The target is the NLPA lipoprotein of Xylophilus ampelinus: MGLYSKRHKTLAAVPDGATVTLPSDPVNAARALNILAQVGWVQVKPGTDPLVVSERDVVSNPKRLKLVPLEAAQAPRSLDDADVAAIPRATSPSPTGCA

The starting antibody Fv, with its heavy and light chains each numbered sequentially, is: VH: EVQLVQSGAEVKKPGASVKVSCKASGYTFTSHYLYWVRQAPGQGLEWIGEIDPDKRKTNFNEKFKSRATLTVDTSTSTAYLELSSLRSEDTAVYYCARVPDRGYWGQGTLVTVSS VL: DIQMTQSPSSLSASVGDRVTITCKASQNVNDSLAWFQQKPGKAPKGLIYSASNLQSGVPSRFSGSGSGTDFTLTISSLQPEDFATYYCQQYWNYPDTFGQGTKVEIK

Modelled complex:
Amino acid sequence: MGLYSKRHKTLAAVPDGATVTLPSDPVNAARALNILAQVGWVQVKPGTDPLVVSERDVVSNPKRLKLVPLEAAQAPRSLDDADVAAIPRATSPSPTGCA
Amino acid sequence: EVQLVQSGAEVKKPGASVKVSCKASGYTFTSHYLYWVRQAPGQGLEWIGEIDPDKRKTNFNEKFKSRATLTVDTSTSTAYLELSSLRSEDTAVYYCARVPDRGYWGQGTLVTVSS
Amino acid sequence: DIQMTQSPSSLSASVGDRVTITCKASQNVNDSLAWFQQKPGKAPKGLIYSASNLQSGVPSRFSGSGSGTDFTLTISSLQPEDFATYYCQQYWNYPDTFGQGTKVEIK
């Protein structure tokens, strides 16, 4: 699972209110939310099992990110319309999809 | 030009409900969260909660969670705050604001709760 | 809840003065701090977001600094239109919380 963007060269360049696409299936959605937490964009309720975290467990979203769930196979294509995409490694785009 | 235009002043009795509207224009309504904040006379600002108009997902200050409802009508680009079981301490000016930029606020709606 | 404490509660200053207002958070809020100006009978006006980023249309005499728990709003040369109440706000954790305000008056 990684964060990818066509519009932004670094994580620090991602603006407040950015659109972030993530997989809609429970397993990959949990992985995506954990990555967003690791980069400091959201916080998850303390004590939440990292394998089953969902959007309702998010207790901090200071950038007011617009989280958009979609089918995991569609995540690479969402880079044209979104600021950031959380993409599983098995469906990761070719090397041209990320800063 | 981004504008947020709120409904007019309200006078209510204790135990009633009030519904304040906030009509947005000049931007794509679903692209930003909307904030609700209040200010009692002579007091500071108090955050009530927010809504993502796209998902209709809300986050509340726990103080208001049992009495406050935030809704939107995307066809009219309008957000609503409903506050129930009103008390005299709910007398305040109620504001909507667009976030995350926080530069655009409604003009305020005075709600007076009195016997 | 994260408590926000502003200092001073009020101050008197002359036109042209450098004015400094501080805001202290009870716990780390990183850079998720905003500053607002409010005049009597008016809605708040956003000045600064993300601790130091000037809102569009706000004069460059306003600046913000700090991170973590200690934040400062500075007006480099006070103007007549700057007499108002100023609020800080953290938006790091829910619920978002405001400082109690700092009133800036003409000396």

All structures and outcomes here are computed predictions, and none has been checked by experiment.

With heavy D52E and light W92R, the variant is predicted to bind more weakly than the starting design, which serves as the reference. In that design, heavy Asp52 forms a salt bridge with the target's Lys66, while light Trp92 rests against target Gln43 and Pro62. The variant cannot be placed reliably on the target. A longer acid may misalign the bridge, or arginine may replace the broad ring poorly, but the two effects cannot be separated.

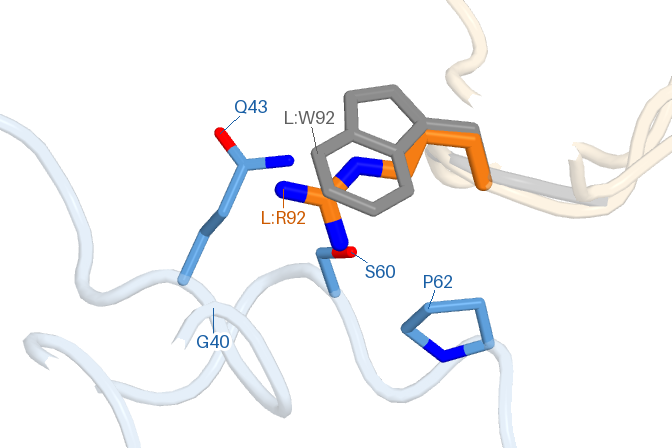
Light W92R near target Gly40, Gln43, Ser60 and Pro62, with the variant laid onto the earlier pose, the old side chain gray, the new one orange and target residues blue. Here and below, any dashes link polar atoms that lie close in one sampled model; the discussion ignores those that don't recur across predictions.

Next come heavy Y33K and Y35F, and predicted binding holds about steady. Heavy Tyr33 lies against target Arg64 and Lys66 and hydrogen-bonds to Asn61 and the Leu65 backbone. Lysine instead pairs with target Asp16 in a different pose, and heavy position 35 loses its faint contact with Arg64. One arrangement seems to be traded for a comparable one, and the reference stays.

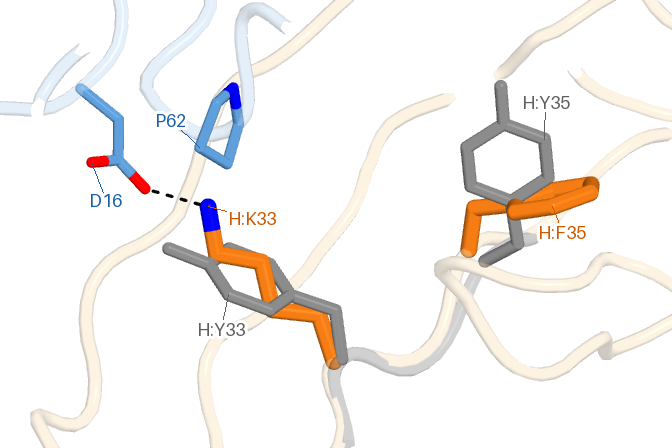
Heavy Y33K and Y35F with target Asp16 and Pro62, the old binder laid onto the new pose.

If the binder takes heavy Y33F and light Y94W, the complex is expected to form more readily. Heavy Phe33 gives up the tyrosine's hydrogen bonds but keeps its ring against target Arg64 and Lys66. Light Tyr94 contacts only target Val59, whereas tryptophan spreads along the loop from Val58 to Asn61 and reaches Arg64. That wider coverage is a plausible source of the gain, though neither substitution is tested alone. Both carry forward.

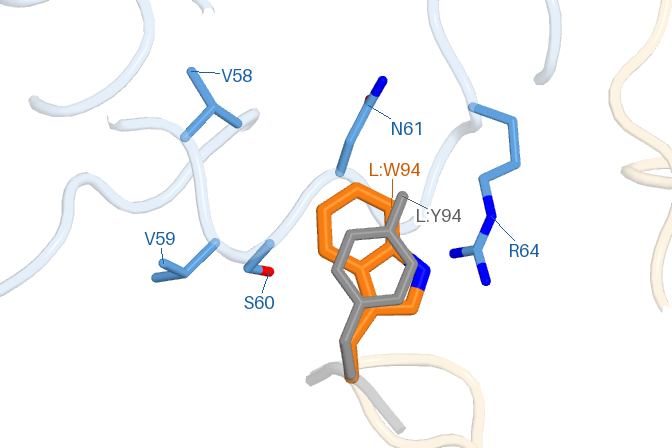
Light Y94W with target Val58, Val59, Ser60, Asn61 and Arg64.

Given heavy V99T and light N93T, the variant is expected to surpass the new reference in binding. Heavy Val99 only grazes target Arg64, and threonine, similar in size but polar, sits more closely against it. Light Asn93 hydrogen-bonds to target Gln43 and Ser60, while threonine bonds to the Val59 backbone instead, which may hold the loop more firmly. This variant becomes the reference.

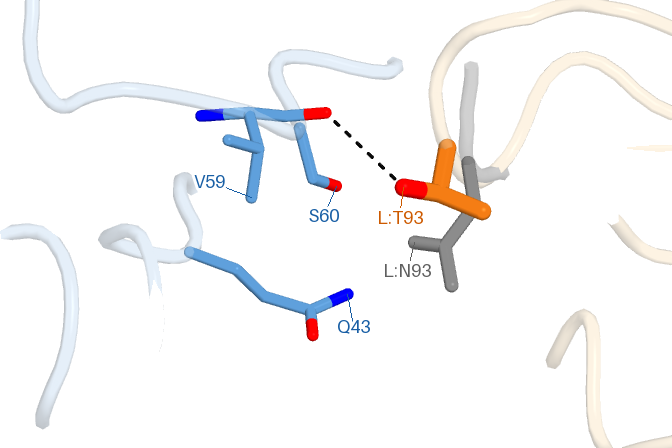
Light N93T with target Gln43, Val59 and Ser60.

Heavy D101N and light Y49D make the binder stickier toward the target in the prediction. Heavy position 101 has no lasting target contact before or after, and light position 49, in the framework, loses a marginal one with target Asp16. The contacts do not explain the gain. Both substitutions join the reference.

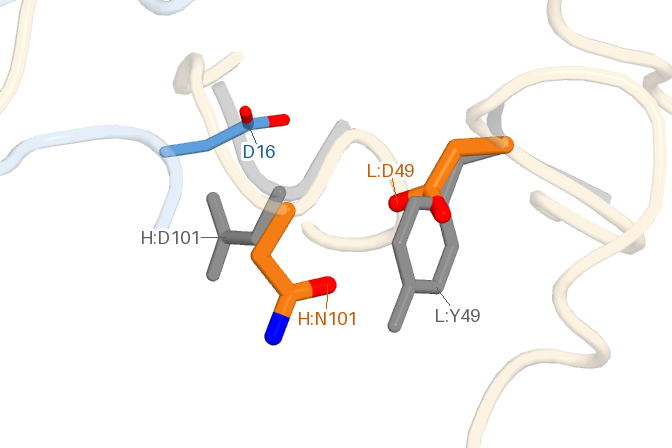
Light Y49D and heavy D101N with target Asp16.

Set against that reference, the variant with heavy E50D and light S32R is predicted to bind more weakly. Heavy Glu50 both lies along target Arg64 and forms a salt bridge with it, and the shorter aspartate keeps only the bridge. Light Arg32 reaches further than serine, pairing with target Asp16 and engaging Pro62, and heavy Asp54 gains a bridge to target Lys66. However, light Tyr91 leaves Pro62 and light Thr93 loses its bond to Val59. The added charge pairs apparently cannot make up for the looser fit, and the substitutions are dropped.

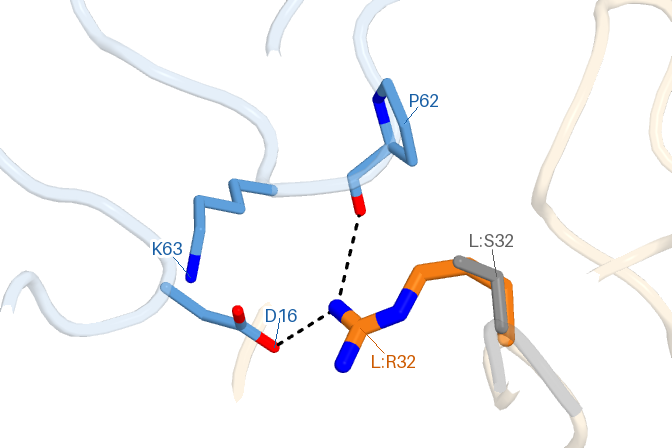
Light S32R with target Asp16, Pro62 and Lys63.

With heavy E50Q and light S50N, modelled binding drops sharply. Glutamine has roughly the shape of heavy Glu50 but lacks the charge to form a salt bridge with target Arg64, and no dependable pose emerges. Light Ser50 only brushes target Asp16, so the missing charge is the likelier cause. The reference stands.

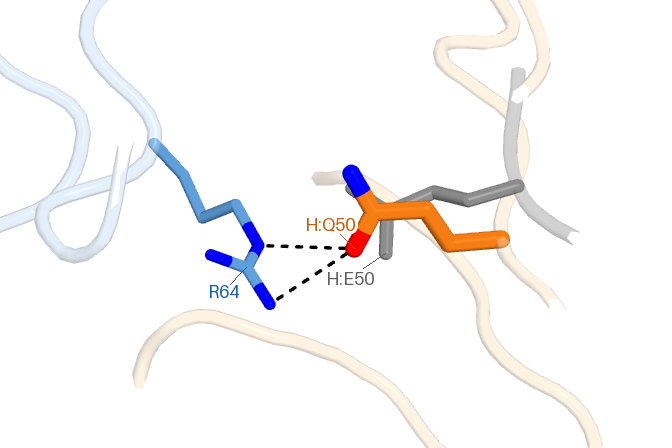
Heavy E50Q with target Arg64.

If the light chain takes S32T and S50I, the complex is expected to form less readily. Light Thr32 makes fuller contact with target Pro62 than serine does, while light Ile50 remains at the fringe of target Asp16. Light Thr93 now leans on target Ser60 and loses its hydrogen bond to the Val59 backbone, which hints that extra bulk disturbs the fit nearby. Neither substitution is kept.

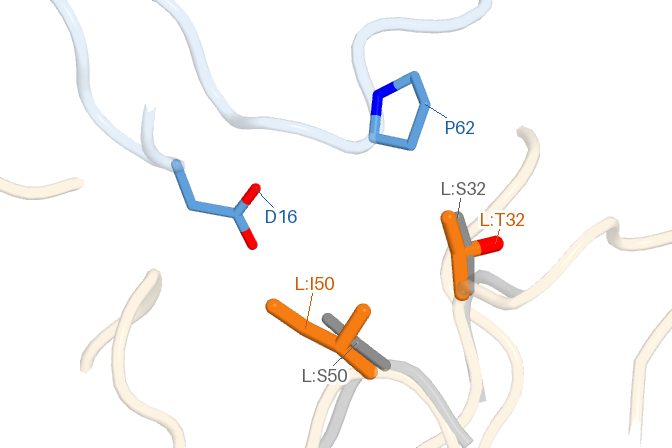
Light S32T and S50I with target Asp16 and Pro62.

Given heavy R56G and light W94F, the variant is expected to fall far short of the reference. Light Phe94 keeps the tryptophan's backbone hydrogen bond to target Val59 and its contacts with Val59 and Arg64, but the smaller ring no longer covers Ser60 and Asn61. Heavy position 56 makes no consistent target contact either way. Glycine could still loosen its loop, and neighboring heavy Lys55 does slip off the target's Leu67. The pair is discarded.

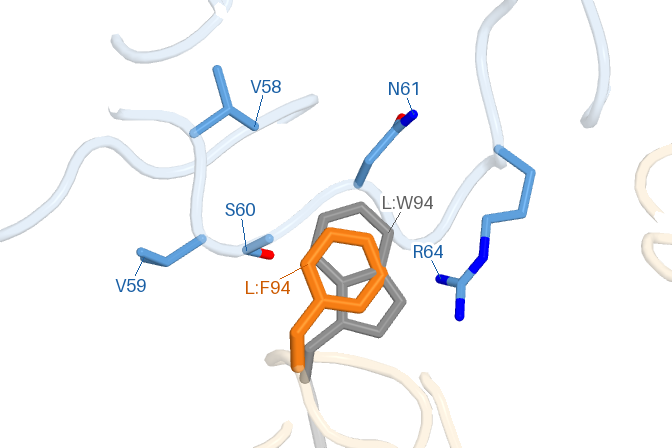
Light W94F with target Val58, Val59, Ser60, Asn61 and Arg64.

Heavy F33L and E50Y leave the binder much less sticky in the prediction. Both positions face target Arg64 in the reference, and the variant has no trustworthy pose. Leucine lacks the flat ring that lies against Arg64 and Lys66, and tyrosine puts neutral bulk where an acid was. Either could be damaging, and neither is retained.

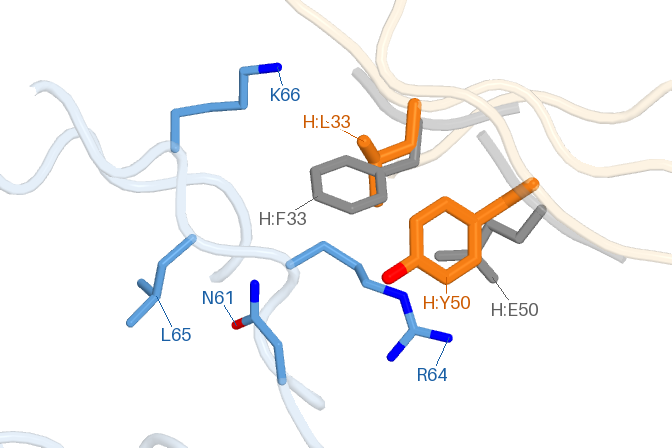
Heavy F33L and E50Y with target Asn61, Arg64, Leu65 and Lys66, the variant laid onto the earlier pose.

Compared with the reference, the variant with heavy F33E and light W94R is predicted to bind far more weakly. Heavy Glu33 gains a salt bridge to target Arg64, but light Arg94 abandons the tryptophan's loop contacts and brings a positive charge close to that same arginine. The pose shifts. New light-chain contacts form with target Asp16, Gly40 and Lys63, while heavy Thr30 and Asp52 lose their bonds to target Lys66. Repulsion and lost packing probably outweigh these gains, and the reference is unchanged.

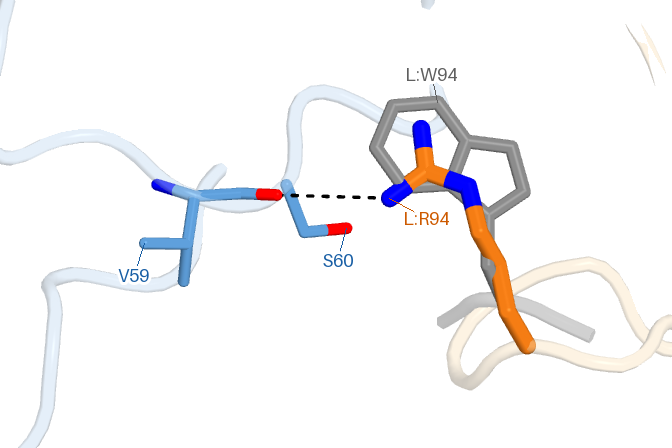
Light W94R with target Val59 and Ser60, the old binder laid onto the new pose.

With heavy S31L and light Y91I, predicted binding falls steeply. Heavy position 31 stays at the edge of target Lys66 with either side chain. Light Tyr91 rests on target Pro62 and makes a backbone hydrogen bond to Arg64, whereas isoleucine hardly reaches either. Light Trp94 also loses its backbone bond to target Val59, and heavy Lys55 its packing against target Leu67. The ring may help seat the whole interface, and the reference keeps it.

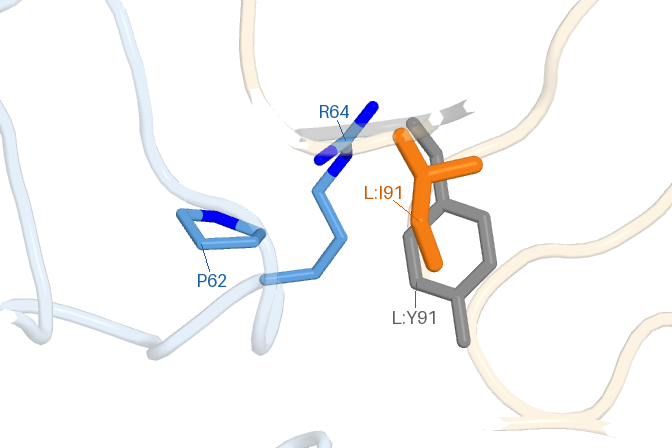
Light Y91I with target Pro62 and Arg64.

If the heavy chain takes E50Y and D52Q, the complex is expected to form far less readily. These substitutions remove the acids that pair with target Arg64 and Lys66, and the variant finds no convincing placement. Neutral side chains seem a poor match for this positive patch, so both acids stay.

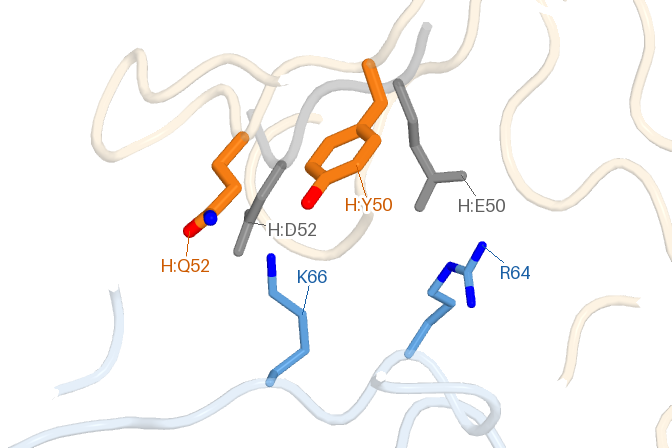
Heavy E50Y and D52Q with target Arg64 and Lys66, the variant laid onto the earlier pose.

Given heavy E50Q and P100Q, the variant is expected to trail the reference in binding by a wide margin. Heavy Pro100 normally nestles against target Asp16, Gly17 and Arg64, and a flexible glutamine may not hold that shape. The pose is too uncertain to tell, and losing the charge on heavy Glu50 could be enough by itself. Neither substitution carries forward.

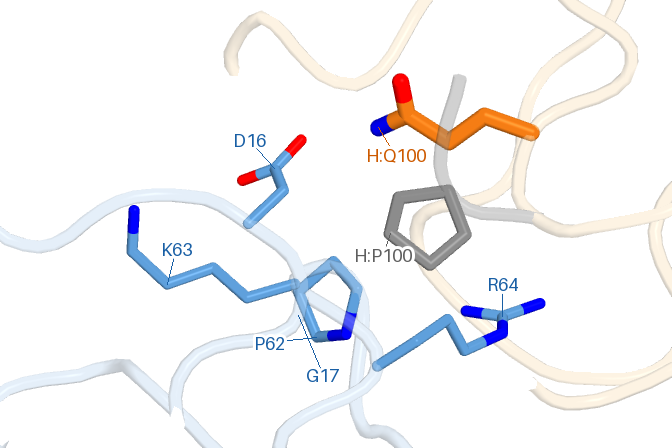
Heavy P100Q with target Asp16, Gly17, Pro62, Lys63 and Arg64, the variant laid onto the earlier pose.

Light W92Q and W94F render the binder far less sticky, according to the prediction. Light Gln92 still meets target Pro62 but loses the tryptophan's contact with Gln43 and its backbone bond to Ser60. Light Phe94 now only skims target Val59 and Arg64. Light Ser50 and Tyr91 gain hydrogen bonds to target Asp16, but heavy Glu50 and Pro100 no longer press against Arg64. The large rings appear to support the fit across both chains, and they remain in the reference.

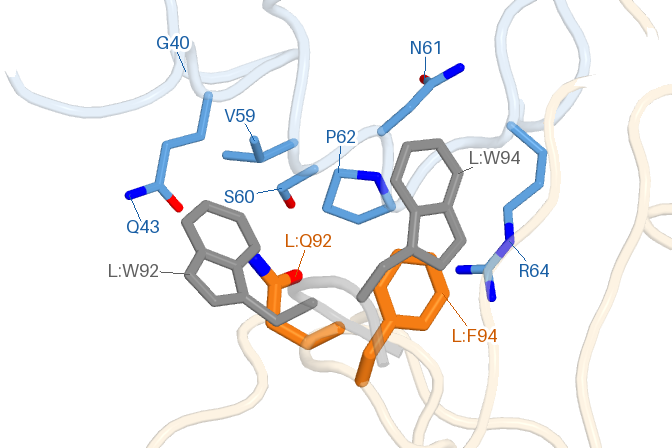
Light W94F and W92Q with target Gly40, Gln43, Val59, Ser60, Asn61, Pro62 and Arg64.

Against the reference, the variant with heavy K55Y and light Y91V is predicted to bind far more weakly. Heavy Lys55 forms a salt bridge with target Glu55, lies against Leu67 and hydrogen-bonds to its backbone. Tyrosine exchanges all this for contact with target Val68. Light Val91, like isoleucine before it, only grazes target Pro62 and Arg64. A new bridge from heavy Asp54 to target Lys66 evidently does not compensate, and the pair is dropped.

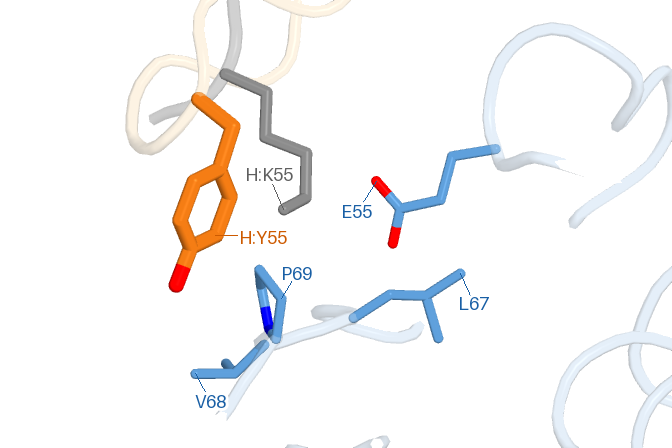
Heavy K55Y with target Glu55, Leu67, Val68 and Pro69.

The best design overall carries heavy Y33F, V99T and D101N with light Y49D, N93T and Y94W. It is predicted to bind far better than the starting design, with moderate confidence in the modelled interface.

Its sequence is: VH: EVQLVQSGAEVKKPGASVKVSCKASGYTFTSHFLYWVRQAPGQGLEWIGEIDPDKRKTNFNEKFKSRATLTVDTSTSTAYLELSSLRSEDTAVYYCARTPNRGYWGQGTLVTVSS VL: DIQMTQSPSSLSASVGDRVTITCKASQNVNDSLAWFQQKPGKAPKGLIDSASNLQSGVPSRFSGSGSGTDFTLTISSLQPEDFATYYCQQYWTWPDTFGQGTKVEIK

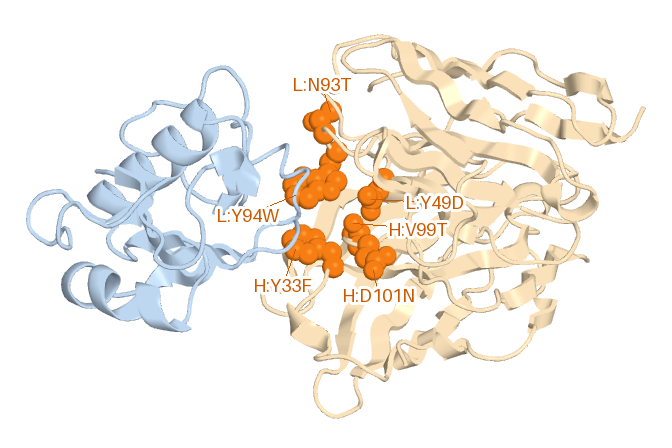
The final complex, with the target pale blue, the binder pale orange and the side chains that differ from the start as orange spheres.

The predictions favor a binder built around the target's loop from Val59 to Arg64 and the adjoining strand at Lys66 and Leu67. Target Arg64 is met by acids at heavy Glu50 and light Asp96, with heavy Phe33 and Pro100 fitted against it. Heavy Asp52 pairs with target Lys66, and heavy Lys55 supplies a positive charge for target Glu55. The loop itself appears to want large aromatic side chains, namely light Tyr91, Trp92 and Trp94, along with a small hydrogen-bonding residue at light Thr93.

Because substitutions come in pairs, the evidence for each position is indirect. Still, the predictions argue against neutralizing or shortening heavy Glu50, shrinking the light-chain rings, putting a positive charge at light position 94, or enlarging light Ser32. Above all, they favor keeping a close fit to the target's loop over adding salt bridges that come at its expense.